# Varying a minibinder against alkaline shock protein 23

Target, alkaline shock protein 23: MEENNIIDDYGSVKISEEVVAIIAGIAATDVPGVAGMSGGIAGGIAEILGRKNLSKGVKVEVGEKEAAIDLYIIVEYGARIPEVAWDIQDKVKSTVQEMTGLNVVEVNIHIQGVNFDKEIKKDSETK

Starting minibinder: SESRAALEALLKKALATYKILFAMFEADPSDDDSMRNVSNFALVVLLLARALGKTEDFEKVKQAYRDLAEKYGYEGYIAYAYINQ

Modelled complex:
Amino acid sequence: MEENNIIDDYGSVKISEEVVAIIAGIAATDVPGVAGMSGGIAGGIAEILGRKNLSKGVKVEVGEKEAAIDLYIIVEYGARIPEVAWDIQDKVKSTVQEMTGLNVVEVNIHIQGVNFDKEIKKDSETK
Amino acid sequence: SESRAALEALLKKALATYKILFAMFEADPSDDDSMRNVSNFALVVLLLARALGKTEDFEKVKQAYRDLAEKYGYEGYIAYAYINQ
């Protein structure tokens, strides 16, 4: 049992691509500068509960011991995209590897849009 | 180190979501998509709790999910397989 994979503590259970995608999505939306995933997720509980597919905006391929992850991200207005992309890659890779024991061989970041509402609407909608 | 703090933050988010999804399924237990959401988040919570050594949280979620799945006949989802291996 010293194979260091958390999954191996529970025998032969293999982590599905959908579960890896959920982990990756939660990790990505916790990075400063990320407004959400493509498909309208801002990481809040209410938005998560409004979706039937909780892994939308994440594509995952899981091999025997490896994972390749593609993330479709909406960034905050004014975000420094190269820095945000690097932070997402680092956070997602480390989180998925620590939680699942899979070797994450790539994390590809696809910027799909920019959220203007938070920066532009601060003065008019915040109380 | 810093990874532990990040995993604790994710556990907090995942656990909050899991509890809501659990309650939503119990209120309308005929929805397969709802149960699949419960199962996926149960597994995420169990993996996080194990990685963090939070045995009490792990056992609570394990027992609650097992009871739910067996009560409604949903033993075919991933979290059930995980906890019964």

Every structure and binding outcome here comes from computation, not from experiment.

## Design 1

How does the binder mutation E2->V affect the bound state?

Result: The bound state is predicted to be stabilised. In the binder's opening loop, E2 makes no lasting contact, whereas valine rests against target S94. Binder S3 loses its hydrogen bond to target E98, and binder F41 leaves target I26, but the new packing apparently outweighs both. This design becomes the parent, the best so far, on which further mutations are made and against which they are judged.

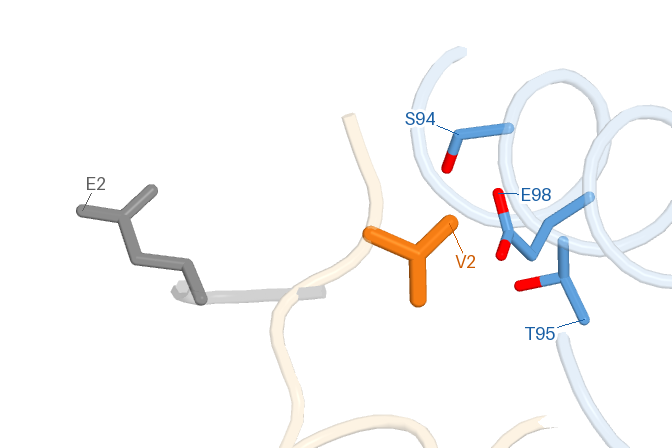
E2->V near target S94, T95 and E98, with the old binder overlaid on the new pose, the old side chain gray, the new one orange and target residues blue. Throughout, dashed lines are the polar contacts of just the one model drawn; only those that persist from model to model count as bonds in the text.

## Design 2

Does L10->N/I78->F tend to improve or spoil binding?

Result: It spoils predicted binding badly, leaving no reliable pose. In the parent, L10 on helix 1 lies against target I26, A27, D30 and T95, while I78 on helix 4 meets target V13. A polar asparagine probably suits the largely nonpolar patch around target I26 poorly, though the bulkier phenylalanine may share the blame. The parent is kept.

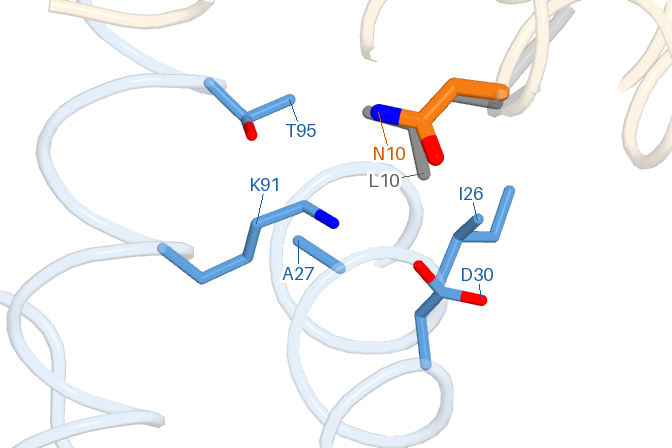
L10->N among target I26, A27, D30, K91 and T95.

## Design 3

Does V2->Y reduce the binder's affinity?

Result: Yes, computed affinity falls sharply. Tyrosine contacts target K91 instead of S94. Farther away, binder I20 trades target I48 for L49, and binder L21 loses target L54. The ring may be too large for the place valine occupies, shifting how the binder sits. V2 stays.

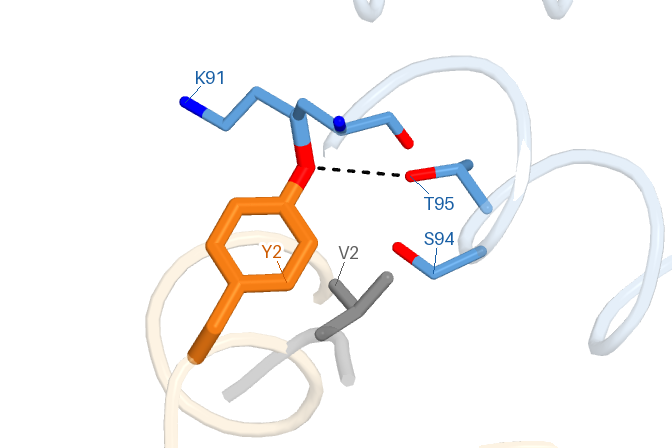
V2->Y beside target K91, S94 and T95, with the old binder overlaid on the new pose.

## Design 4

Could R50->K cost the binder some of its grip?

Result: No, the modelled grip stays much as before. On helix 2, R50 forms a salt bridge with target D8 and leans on target Y10. Lysine gives up the ring contact but pairs with both D8 and D9 of the target, and binder I78 picks up target V19. Either positive side chain seems to suit this acidic stretch. The parent keeps R50.

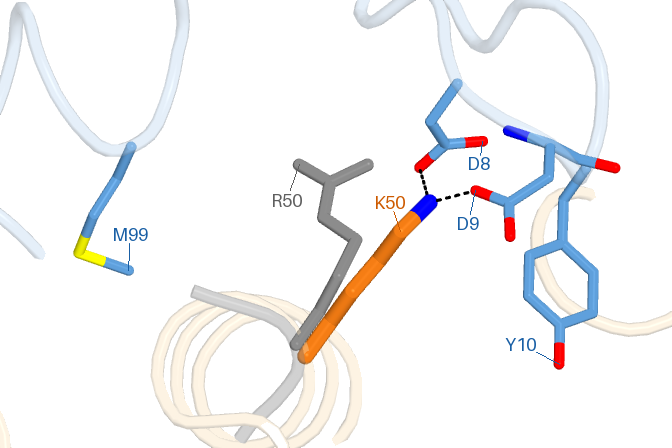
R50->K with target D8, D9, Y10 and M99.

## Design 5

In which direction does R50->T push binding?

Result: Downward, in the prediction. Threonine keeps neither the salt bridge to target D8 nor the contact with target Y10, and binder I20 loses target I48. Since lysine is tolerated, the position probably needs length, positive charge or both. The mutation is dropped.

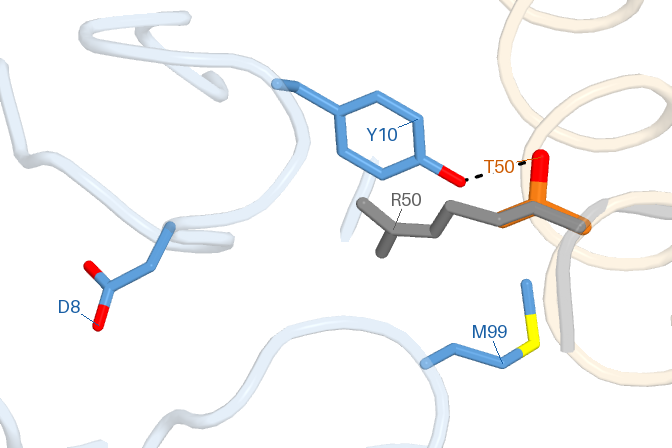
R50->T with target D8, Y10 and M99.

## Design 6

With L47->Q, is binding tightened or loosened?

Result: Predicted binding is greatly loosened, and the binder cannot be placed with confidence. L47 on helix 2 only grazes target Y10 and M99, so its direct contacts hardly explain so large a loss. Burying a polar amide here may be costly, either at the interface or within the binder's own fold. L47 is retained.

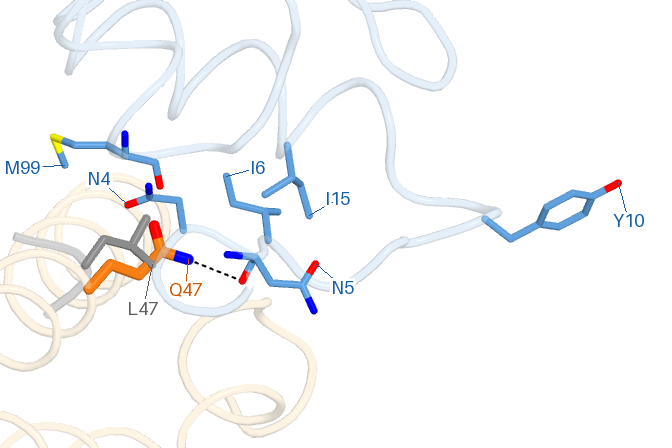
L47->Q near target I6, Y10, I15 and M99.

## Design 7

What does V2->A/L7->E do to the bound state?

Result: The modelled bound state is strongly destabilised, with no dependable pose. In the parent, V2 touches target S94, and L7 on helix 1 brushes target E98. Alanine offers less packing surface, and glutamate could repel that acidic neighbour, but the two effects cannot be separated. Neither mutation is kept.

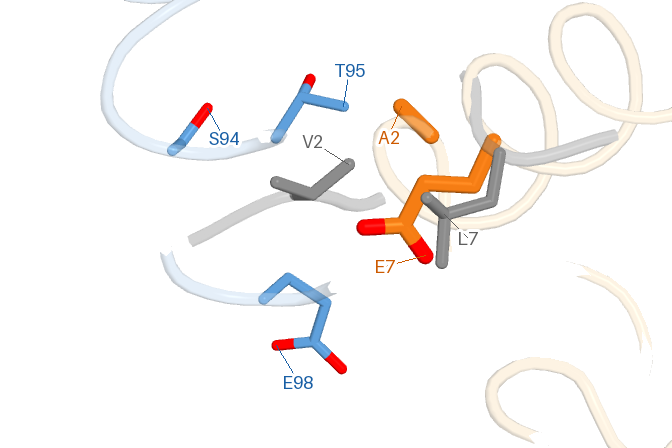
V2->A/L7->E overlaid on the parent's pose, with target S94, T95 and E98.

## Design 8

Is A9->R likely to improve binding or spoil it?

Result: It is predicted to improve it. On helix 1, A9 scarcely reaches target D30, while arginine lies against it and forms a salt bridge. That pairing seems to outweigh both the like charge of nearby target K91 and the lost contact between binder L10 and target T95. This design, carrying V2 and R9, becomes the parent.

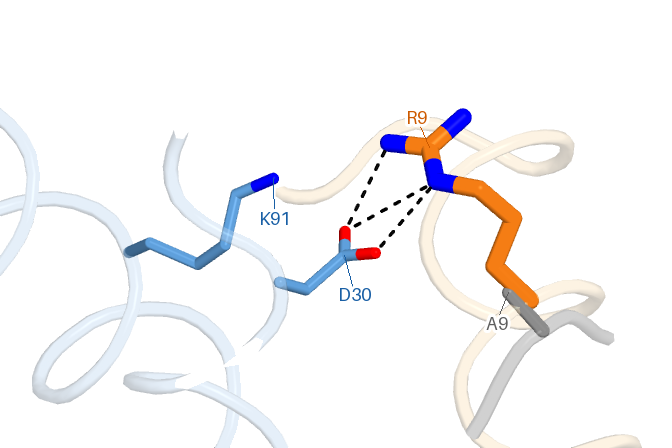
A9->R beside target D30 and K91.

## Design 9

Does R9->Y lower affinity for the target?

Result: Yes, expected affinity drops steeply. Tyrosine still touches target D30 but cannot form the salt bridge. Binder L10 also loses target D30, and binder K13 loses its hydrogen bond to the backbone of target T29. Together with the alanine comparison, this suggests that charge matters more than bulk here. R9 stays.

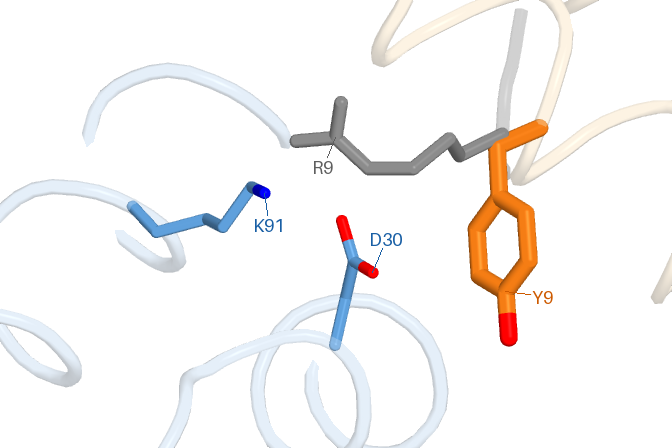
R9->Y beside target D30 and K91.

## Design 10

Could R9->K/N40->A weaken the binder's grip?

Result: Yes, the predicted grip loosens severely, and no trustworthy pose emerges. In the parent, R9 pairs with target D30, while N40 on helix 2 hydrogen-bonds to target E18 and nestles against target V19 and I22. Lysine preserves the charge, whereas alanine cannot make that hydrogen bond. This makes N40->A the likelier cause, though neither mutation is tested alone. The parent is unchanged.

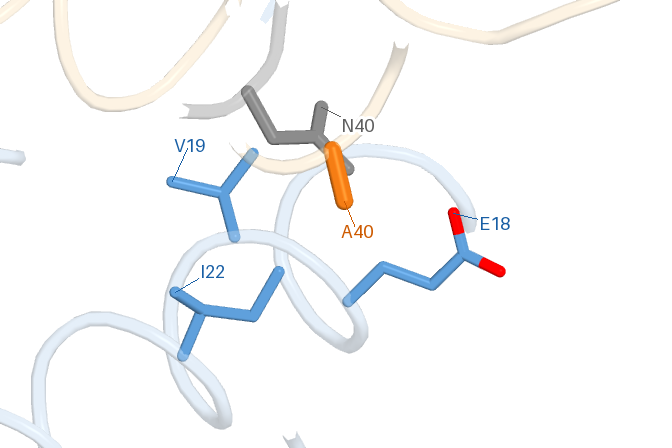
N40->A with target E18, V19 and I22.

## Design 11

Which way does L47->F move binding?

Result: Computed binding moves downward. In this parent, L47 lightly touches target I6, I23 and M99. Phenylalanine presses on target I15, while binder T17 gains target I48 and binder I20 gains target I45. These added contacts do not explain the decline. Given the glutamine result, the site may prefer a nonpolar side chain of moderate size. L47 remains.

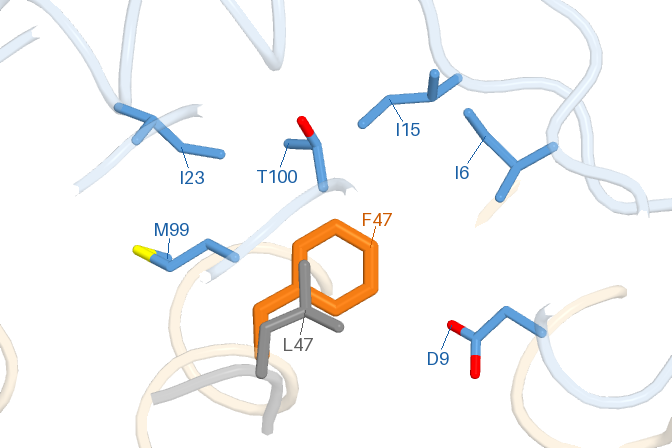
L47->F among target I6, I15, I23 and M99.

## Design 12

Does A14->Y tighten or loosen binding?

Result: It loosens modelled binding by a wide margin. A14 on helix 1 just reaches target I26. Tyrosine contacts target I26 and M99 and hydrogen-bonds to the backbone of target I23, and binder F41 gains target I26. However, binder V2 loses target T95, and binder K13 loses its hydrogen bonding to target T29. The ring plausibly acts as a wedge in a tight space. A14 is kept.

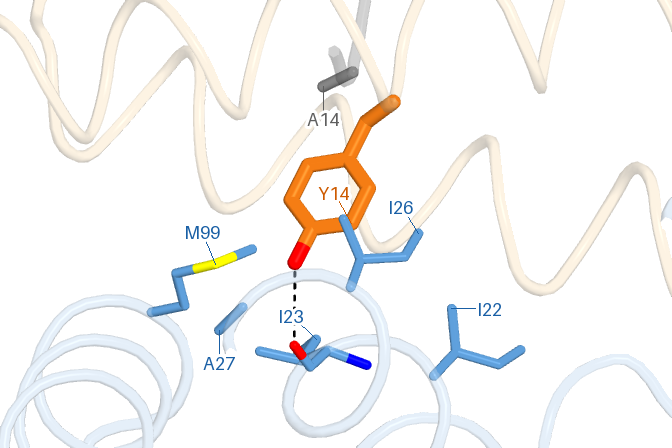
A14->Y among target I22, I23, I26, A27 and M99.

## Design 13

How would you characterise the effect of F41->Y/L48->A on the bound state?

Result: The bound state is predicted to be stabilised. Both helix 2 positions keep their target partners, I22 and L54 for the ring and M99 for position 48. The contact changes appear on helix 1, where binder L7 and L10 gain target M99 and binder K13 gains target I26. In exchange, L10 leaves target A27 and D30, and K13 loses its hydrogen bond to the backbone of target T29.

The smaller alanine may let helix 1 settle against target M99, but the tyrosine could contribute too. Both mutations pass into the new parent.

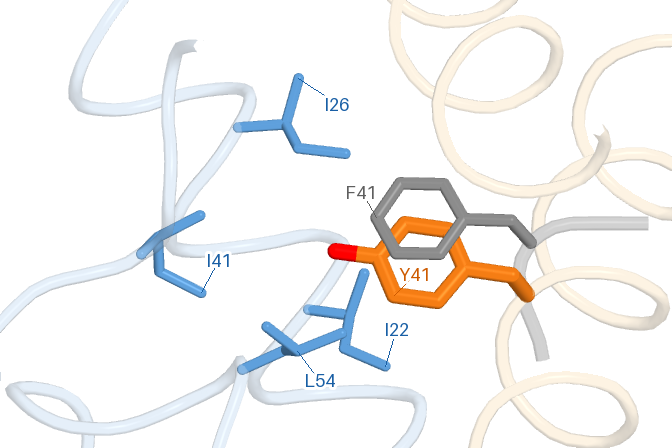
F41->Y with target I22, I26, I41 and L54.

## Design 14

Would V2->P/R50->K improve or spoil binding?

Result: It seems to do neither in the prediction. Proline, compact and nonpolar like valine, keeps the contacts with target S94, T95 and E98. Lysine loses the salt bridge to target D8 and only skims target D9, so a positive charge in the area may matter more than one particular pairing. The parent stands.

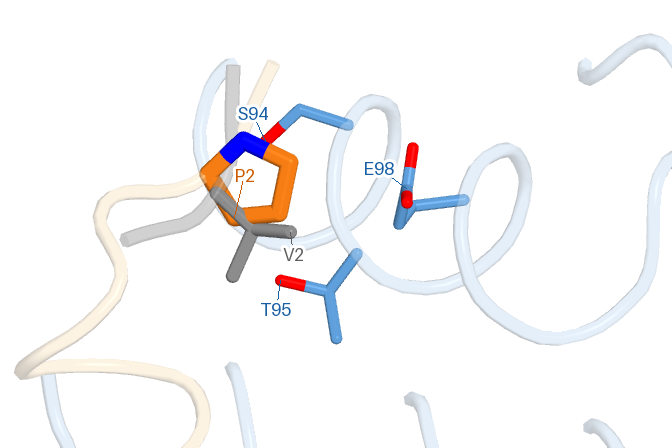
V2->P beside target S94, T95 and E98.

## Design 15

Does E75->Q reduce affinity?

Result: No, computed affinity seems steady. Neither glutamate nor glutamine in this binder loop makes a persistent contact with the target, which probably explains why removing the charge matters little. The mutation is not carried forward.

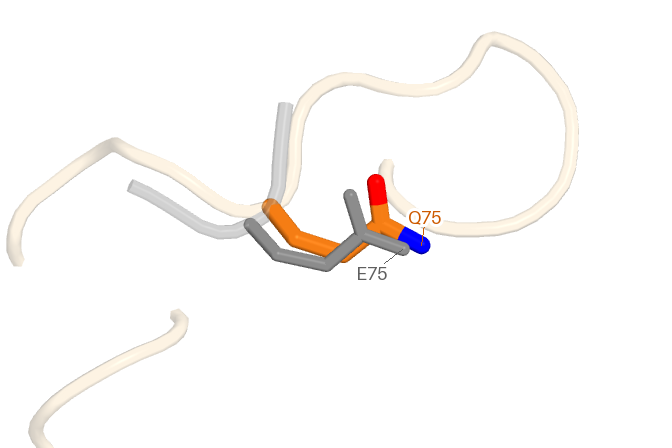
E75->Q, with no target residue close enough to draw.

## Design 16

Could I20->L cost the binder some of its hold?

Result: No, the predicted hold is about the same. I20 on helix 1 sits against target I45 and I48, and leucine keeps only the former. A similarly sized nonpolar side chain apparently covers this greasy patch well enough. The parent retains I20.

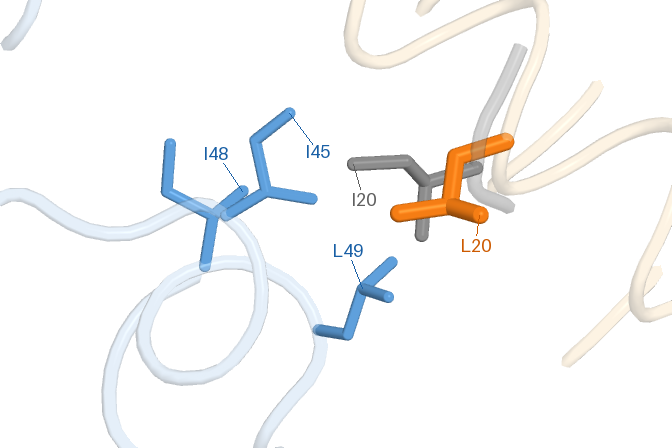
I20->L near target I45, I48 and L49.

## Design 17

In which direction does I78->V push binding?

Result: Nowhere much, as modelled binding stays put. I78 on helix 4 makes only glancing contact with target K14, I15 and S16. Valine settles against target K14, and binder Q85 gains target Y10, without evident benefit. The site seems to tolerate a slightly smaller branched side chain. The parent is kept.

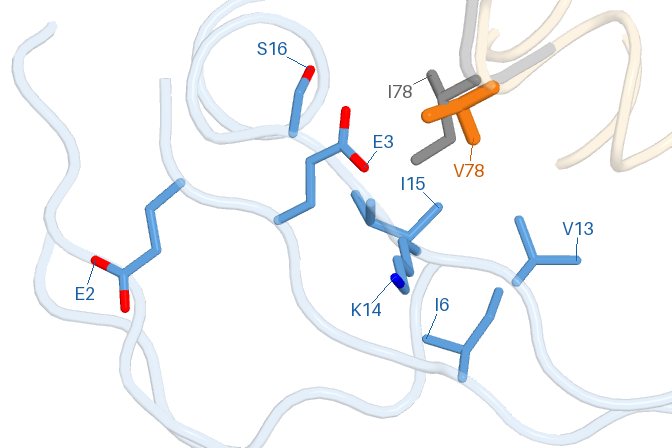
I78->V near target I6, V13, K14, I15 and S16.

## What the target wants from a binder

The best overall is design 13, which differs from the start by E2->V/A9->R/F41->Y/L48->A. It is predicted to bind far better than the start, with a confidently modelled interface.

Its sequence: SVSRAALERLLKKALATYKILFAMFEADPSDDDSMRNVSNYALVVLLAARALGKTEDFEKVKQAYRDLAEKYGYEGYIAYAYINQ

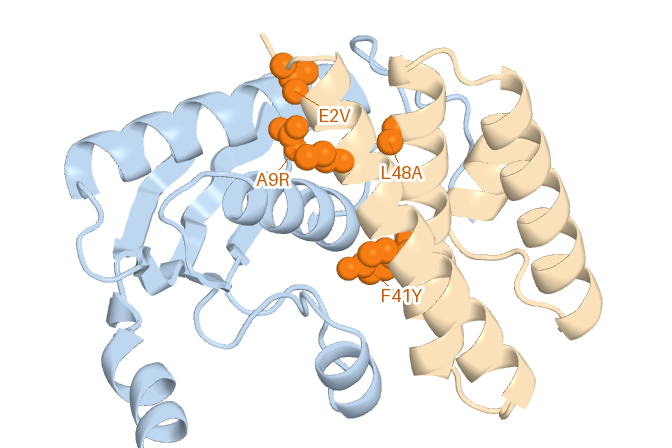
The whole final complex, with the target pale blue, the binder pale orange and the side chains that differ from the start as orange spheres.

The predictions favor a mostly nonpolar face on binder helices 1 and 2. Binder L7, L10, L47 and A48 gather around target M99, with L10 also covering target I26. Binder Y41, L43 and V44 cover target V19, I22 and I23, while binder I20, L21 and M24 meet the patch formed by target I45, I48, L49 and L54. Y41 and A48 are supported only as a pair. Binder position 2 does best with a compact nonpolar side chain against target S94, T95 and E98.

Around this face, the predictions favor partners for the target's acidic residues: arginine at binder position 9 for target D30, and arginine or lysine at position 50 near target D8 and D9. The best model also pairs binder K13 with target D30, and binder R36 and N40 with target E18, although none of these is tested alone.

The predictions argue against aromatic rings at binder positions 2, 9, 14 and 47, even where they add contacts, and against glutamine at 47 or threonine at 50. Less certainly, because the evidence comes from paired mutations, they also argue against a polar residue at 10, an acidic one at 7, and removing the hydrogen-bonding side chain at 40.